The target, a thioredoxin-like fold domain-containing protein from Candidatus Giovannonibacteria: MASLQSLSVPGCVECKKFDDWWSKNSPLFPGVKYEKIVMGEDPRWQELVLKYQIMSSPGILVDGELFSSGGVNTAKLTEKLSAIGGSALGGKELGG

The starting binder, an antibody Fv: VH: EVQLVESGGGLVKPGGSLKLSCAASGFTFSDYVMSWVRQSPEKRLEWVATITKDGSSTYYPDSVKGRFTISRDNAKNTLYLQMSSLRSDDTAIYYCTRLAKYDTALAYWGQGTILTVSS VL: DIVVTQSPKFMSTSAGDRVSITCKARQDVYDFLNWYQQKPGQSPKLLIYRASNRHTGVPDRFTGSGSGTDFTLTISSVQSEDVADYFCQQGLFLPTTFGAGTKLELK

The site combines a helical stretch, including Trp45, Gln46, Glu47 and Leu50, with loops that carry Val9 to Cys12, Met39 to Pro43 and Gln53 to Ser57. Target residues have no prefix, while H: and L: mark the binder's heavy and light chains, each numbered sequentially rather than by an antibody scheme.

All structures and binding effects here come from computation, not measurement. Each mutant adds one substitution to the running best. At first this is the starting design, which has no reliably modelled position on the target.

## Mutant 1: L:Phe93 to Gly

L:Phe93 to Gly makes predicted binding weaker. The substitution removes an aromatic side chain from CDR-L3 and gives the backbone more freedom. Neither version docks convincingly, so no particular contact can be blamed. L:Phe93 stays.

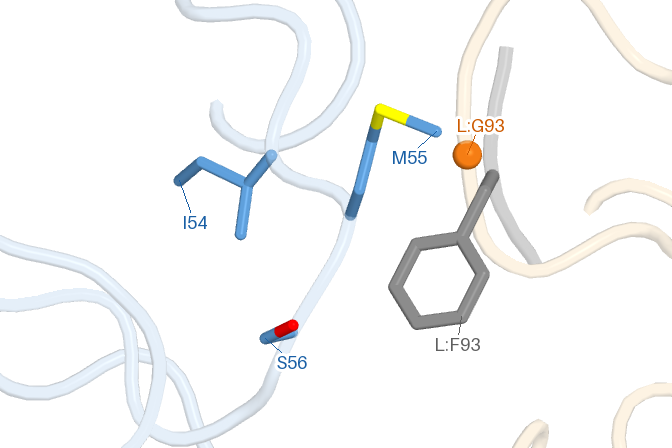
L:Phe93 to Gly near target Ile54, Met55 and Ser56, with the old side chain in gray, the new one in orange and target residues in blue. Throughout, dashed lines are the polar contacts of just the one model drawn; the text counts only contacts that most of the models share.

## Mutant 2: H:Asp103 to Gln

H:Asp103 to Gln likely makes the Fv a looser binder in the model than the running best. A short, acidic side chain in CDR-H3 becomes a longer, neutral one. The docking remains uncertain and offers no explanation, and H:Asp103 is kept.

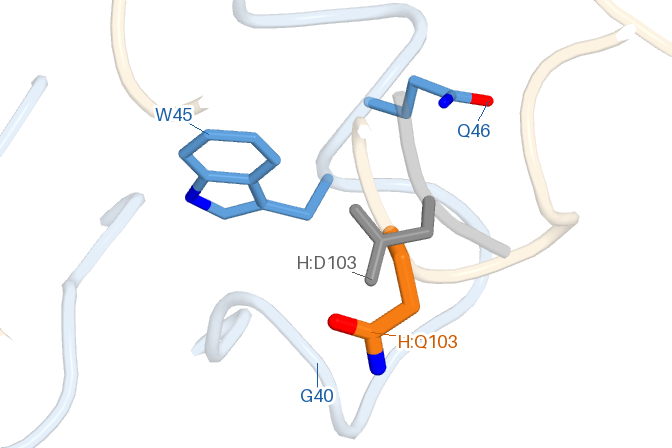
H:Asp103 to Gln, with target Gly40, Trp45 and Gln46.

## Mutant 3: L:Arg50 to Asn

Owing to L:Arg50 to Asn, the complex is predicted to weaken. CDR-L2 gives up a positive charge and a long reach, but without a dependable pose we cannot tell whether either matters. The starting design remains the running best.

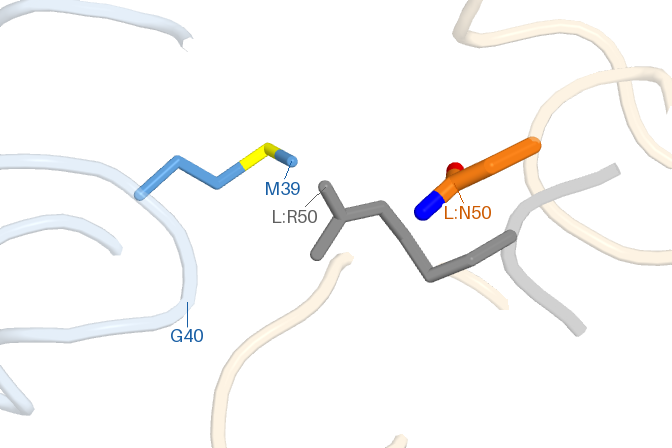
L:Arg50 to Asn, with target Met39 and Gly40.

## Mutant 4: H:Tyr102 to Val

H:Tyr102 to Val leaves predicted binding about the same. The mutant does settle into a definite pose, in which this CDR-H3 valine rests against Glu41 and Pro43 and its backbone hydrogen-bonds to Trp45. A clearer pose is not necessarily a better design, and the substitution is not carried forward.

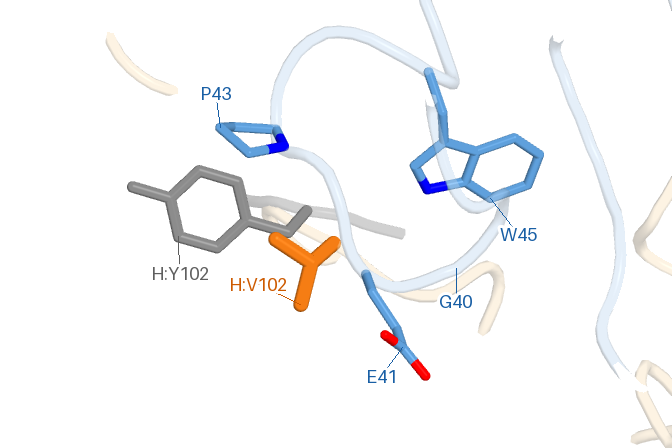
H:Tyr102 to Val, with target Gly40, Glu41, Pro43 and Trp45.

## Mutant 5: H:Thr104 to Asn

H:Thr104 to Asn is expected to make the Fv a tighter binder than the running best. Where the threonine version had no settled pose, the asparagine in CDR-H3 lies against Trp45 and hydrogen-bonds to Gln46. Its amide can both donate and accept hydrogen bonds, which plausibly makes it a good partner for the glutamine's own amide. This mutant becomes the running best.

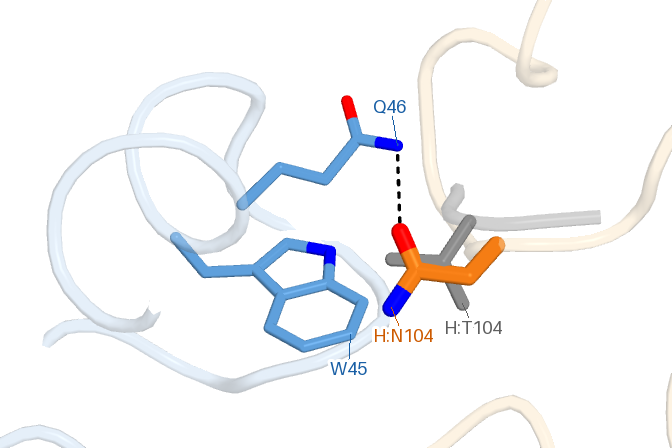
H:Thr104 to Asn, with target Trp45 and Gln46.

## Mutant 6: H:Leu99 to Ser

With H:Leu99 to Ser, the modelled complex weakens. The leucine in CDR-H3 only grazes Gln46, whereas serine hydrogen-bonds to it. Elsewhere, however, the backbone of H:Ala100 loses its bond to Gln46, L:Arg50 loses its bond to the Gly40 backbone, and H:Thr52 comes away from Leu50.

The leucine may help hold the loop in shape, so a new bond has to be weighed against what shifts around it. H:Leu99 is retained.

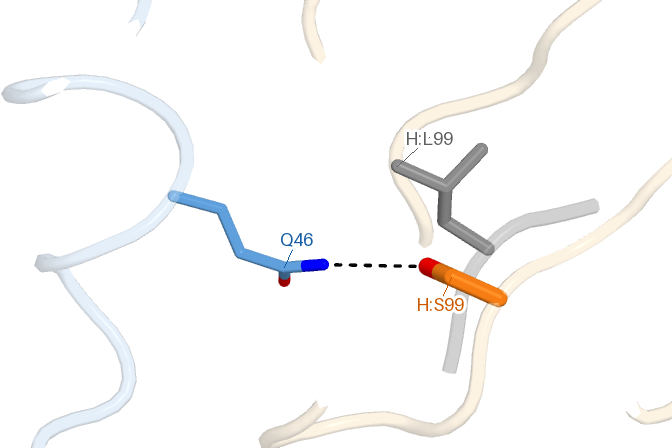
H:Leu99 to Ser, with target Gln46.

## Mutant 7: H:Val33 to Leu

H:Val33 to Leu makes predicted binding stronger. Valine at this CDR-H1 position touches Glu47, and the longer leucine reaches Gln46 as well. Both target residues are polar at their tips but have hydrocarbon stems, and leucine probably covers more of that surface. H:Leu33 joins H:Asn104 in the running best.

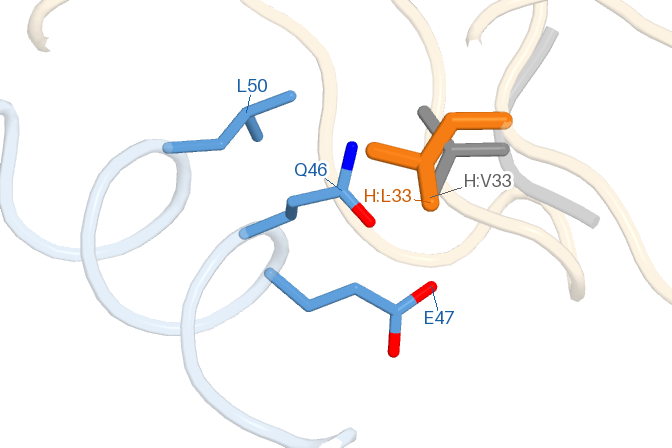
H:Val33 to Leu, with target Gln46, Glu47 and Leu50.

## Mutant 8: L:Tyr30 to Phe

L:Tyr30 to Phe likely leaves the modelled Fv neither tighter nor looser than the running best. Either ring in CDR-L1 sits against Val9, Gly11 and Cys12. This suggests that the ring supplies the contact and the hydroxyl adds little. With no clear gain, L:Tyr30 stays.

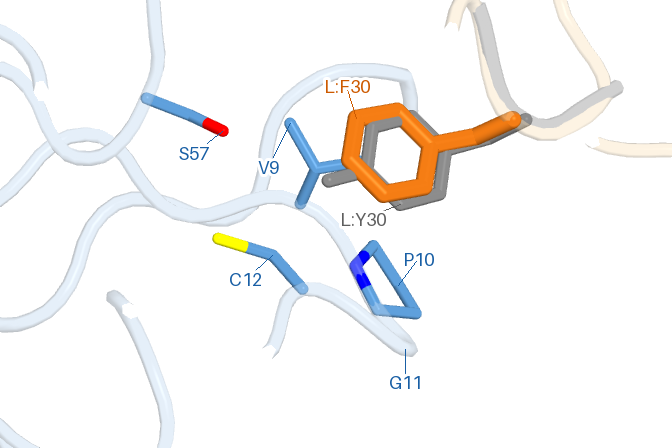
L:Tyr30 to Phe, with target Val9 to Cys12 and Ser57.

## Mutant 9: H:Asn104 to Asp

Owing to H:Asn104 to Asp, the complex is expected to weaken. Aspartate lies against Trp45 but lacks asparagine's hydrogen bond to Gln46, and the H:Ala100 backbone lets go of Gln46 too. The side chains are nearly the same shape, so the likely cause is the exchange of a neutral amide for a charged group that cannot donate a hydrogen bond. Asparagine is kept.

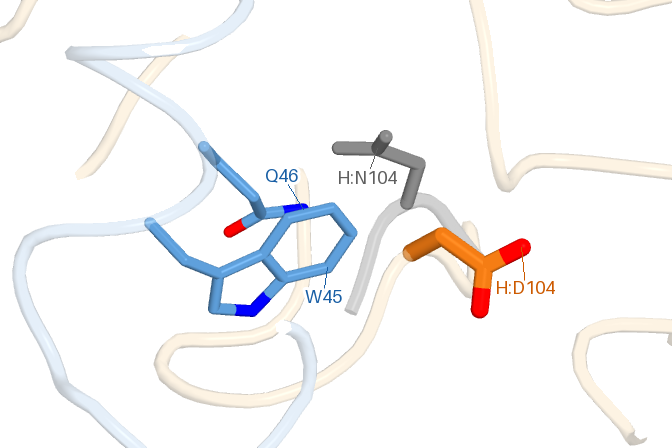
H:Asn104 to Asp, with target Trp45 and Gln46.

## Mutant 10: H:Asn104 to Lys

H:Asn104 to Lys makes predicted binding much weaker. Lysine leans on Trp45 and Gln46 without reproducing the hydrogen bond, and the interface rearranges. H:Tyr59 moves from Gln53 to Lys51, bonding to its backbone, and L:Leu92 meets Trp45, while H:Thr52 leaves Leu50 and L:Phe93 leaves Met39.

Lysine can donate hydrogen bonds, but its length and charge seem ill suited to this spot. The running best is unchanged.

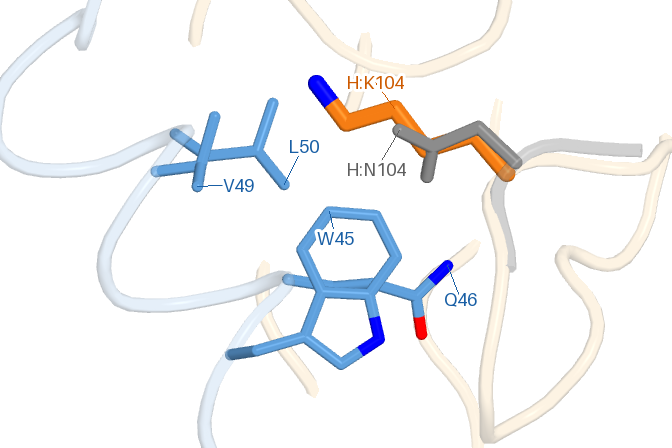
H:Asn104 to Lys, with target Trp45, Gln46, Val49 and Leu50.

## Mutant 11: H:Ser57 to Gly

H:Ser57 to Gly is predicted to make the Fv a tighter binder than the running best. The CDR-H2 serine only brushes Leu50 and Lys51, and glycine makes no lasting contact with the target. H:Thr50 and H:Thr52 also lose their packing against Leu50, as does H:Lys53 against Glu47.

These contacts do not explain the gain, though glycine may allow a more comfortable turn in the loop. H:Gly57 is carried forward.

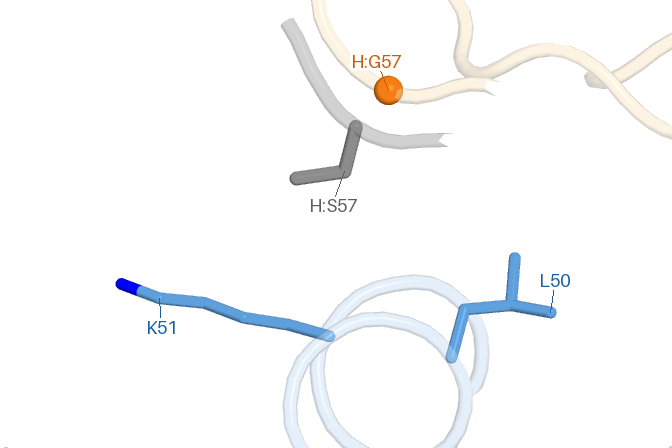
H:Ser57 to Gly, with target Leu50 and Lys51.

## Mutant 12: L:Phe32 to Arg

With L:Phe32 to Arg, the modelled complex weakens sharply. The phenylalanine in CDR-L1 nestles against Met39, Gly40 and Trp45, of which arginine keeps only Met39. H:Asn104 and the H:Tyr102 backbone both disengage from Trp45, and L:Phe93 leaves Met39.

H:Tyr102 gains packing and a backbone hydrogen bond with Gly40, and L:Leu92 reaches Val9, but these evidently do not compensate. A flexible, charged side chain is probably a poor replacement for a flat ring on this largely nonpolar patch. L:Phe32 stays.

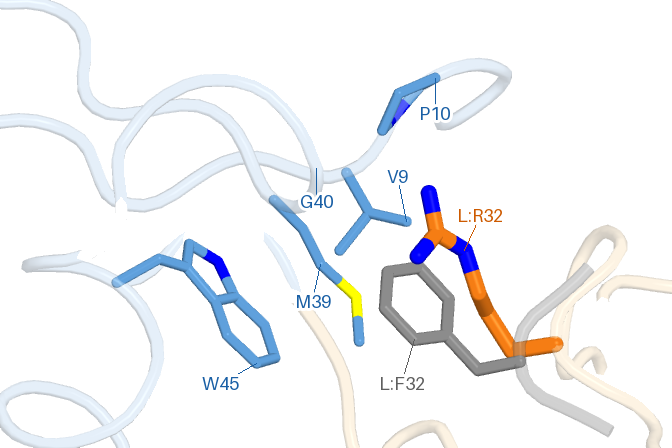
L:Phe32 to Arg, with target Val9, Pro10, Met39, Gly40 and Trp45.

## Mutant 13: H:Asn104 to Leu

H:Asn104 to Leu makes predicted binding far weaker. Asparagine engages both Trp45 and Gln46, while leucine holds steadily to neither. The H:Tyr102 backbone loses its bond to Trp45 and the residue settles against Gly40. L:Phe32 slips from Gly40 and Trp45 to Val9, which L:Leu92 also touches.

Aspartate, lysine and leucine all lose the hydrogen bond to Gln46, which suggests that a compact, neutral amide is what fits here. H:Asn104 remains.

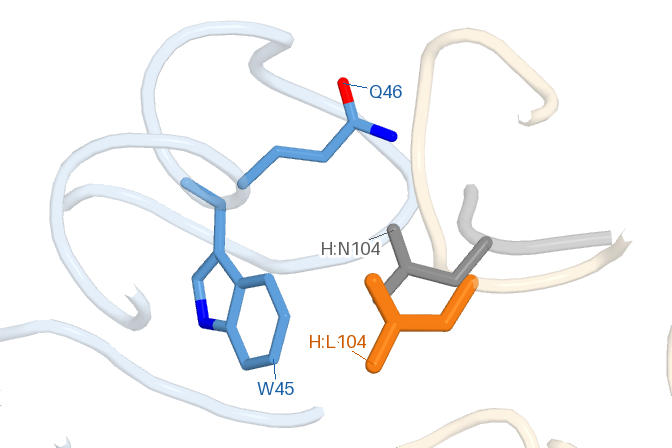
H:Asn104 to Leu, with target Trp45 and Gln46.

## Mutant 14: H:Ala100 to Asp

H:Ala100 to Asp likely makes the Fv a tighter binder in the model than the running best. This CDR-H3 residue bonds to Gln46 through its backbone both before and after, so the changes lie elsewhere. The backbone hydrogen bond to Trp45 passes from H:Tyr102 to H:Lys101, H:Tyr102 leaves Pro43, and the H:Asp103 backbone releases Gln46. In the light chain, L:Leu92 gains contact with Val9, and the framework residue L:Ile2 with Met55.

The new carboxylate has no evident target partner and may act indirectly, by reshaping the loop. This mutant becomes the running best.

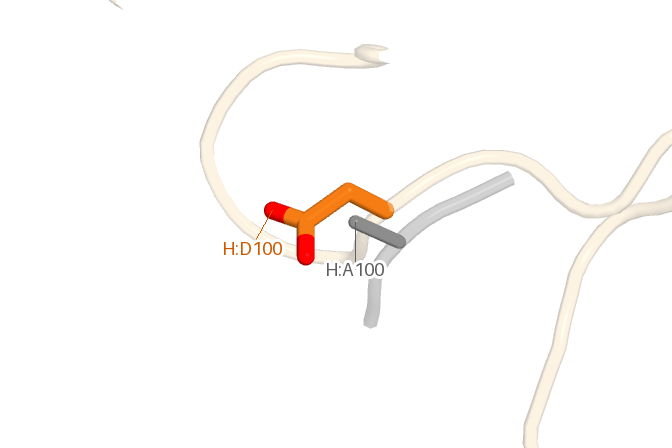
H:Ala100 to Asp, with no target residue close enough to be drawn.

## Mutant 15: H:Tyr102 to Leu

Owing to H:Tyr102 to Leu, the complex is predicted to weaken. Tyrosine only skims Gly40, Glu41 and Trp45, whereas leucine presses on Glu41 and bonds to Trp45 through its backbone. L:Phe32 regains Trp45, but H:Lys101 loses its bond to that residue and L:Leu92 leaves Val9.

The substitution may undo part of the arrangement that came with H:Asp100. Valine made little difference in the starting design, so the effect could depend on the surrounding sequence. H:Tyr102 is kept.

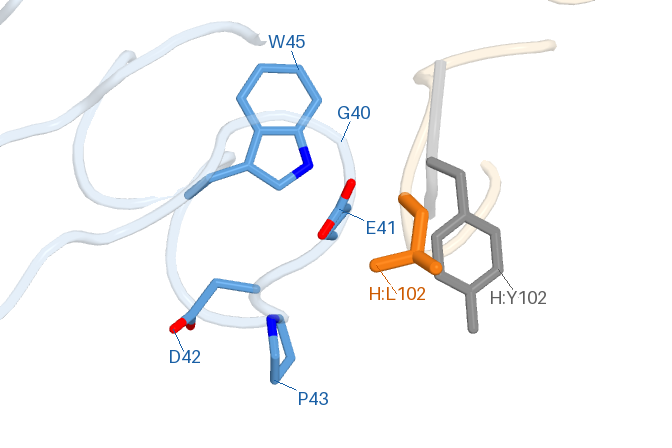
H:Tyr102 to Leu, with target Gly40 to Pro43 and Trp45.

## The final design and what the target favors

The best design overall is mutant 14: VH: EVQLVESGGGLVKPGGSLKLSCAASGFTFSDYLMSWVRQSPEKRLEWVATITKDGSGTYYPDSVKGRFTISRDNAKNTLYLQMSSLRSDDTAIYYCTRLDKYDNALAYWGQGTILTVSS VL: DIVVTQSPKFMSTSAGDRVSITCKARQDVYDFLNWYQQKPGQSPKLLIYRASNRHTGVPDRFTGSGSGTDFTLTISSVQSEDVADYFCQQGLFLPTTFGAGTKLELK

It combines H:Val33 to Leu, H:Ser57 to Gly, H:Ala100 to Asp and H:Thr104 to Asn with an unchanged light chain. It is predicted to bind far better than the starting design, and its interface is modelled with confidence.

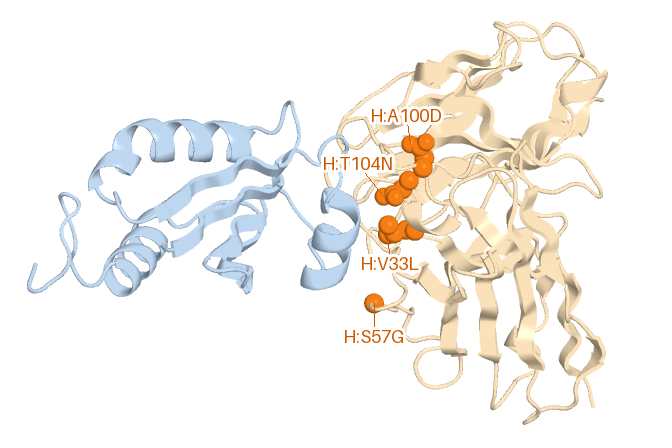
The whole final complex, with the target in pale blue, the binder in pale orange and the side chains that differ from the start as orange spheres.

On the target's helix, the predictions favor hydrogen bonds to Trp45 and Gln46, made by the backbones of H:Lys101 and H:Asp100 and by an asparagine at H:104. Beside them, leucine is preferred to valine at H:33 for covering Gln46 and Glu47. H:Thr52 and the H:Lys53 backbone also engage Glu47, while H:Tyr59 and L:Leu94 cover Leu50.

On the target's loops, they favor aromatic and nonpolar side chains: tyrosine or phenylalanine at L:30 against Val9, Gly11 and Cys12, and phenylalanine at L:32 against Gly40. L:Leu92 spans Val9 and Met39, and L:Phe93 covers Met39 and Ile54 to Ser56. L:Ile2 and a hydrogen bond from L:Gln27 add to the contact with Met55.

The predictions also favor glycine at H:57, leucine at H:99, aspartate at H:100 and tyrosine at H:102, probably for their effects on loop shape. They argue against charged or purely hydrophobic side chains at H:104, arginine at L:32, glycine at L:93, and gaining a local contact at the cost of the backbone hydrogen bonds that hold CDR-H3 to the helix.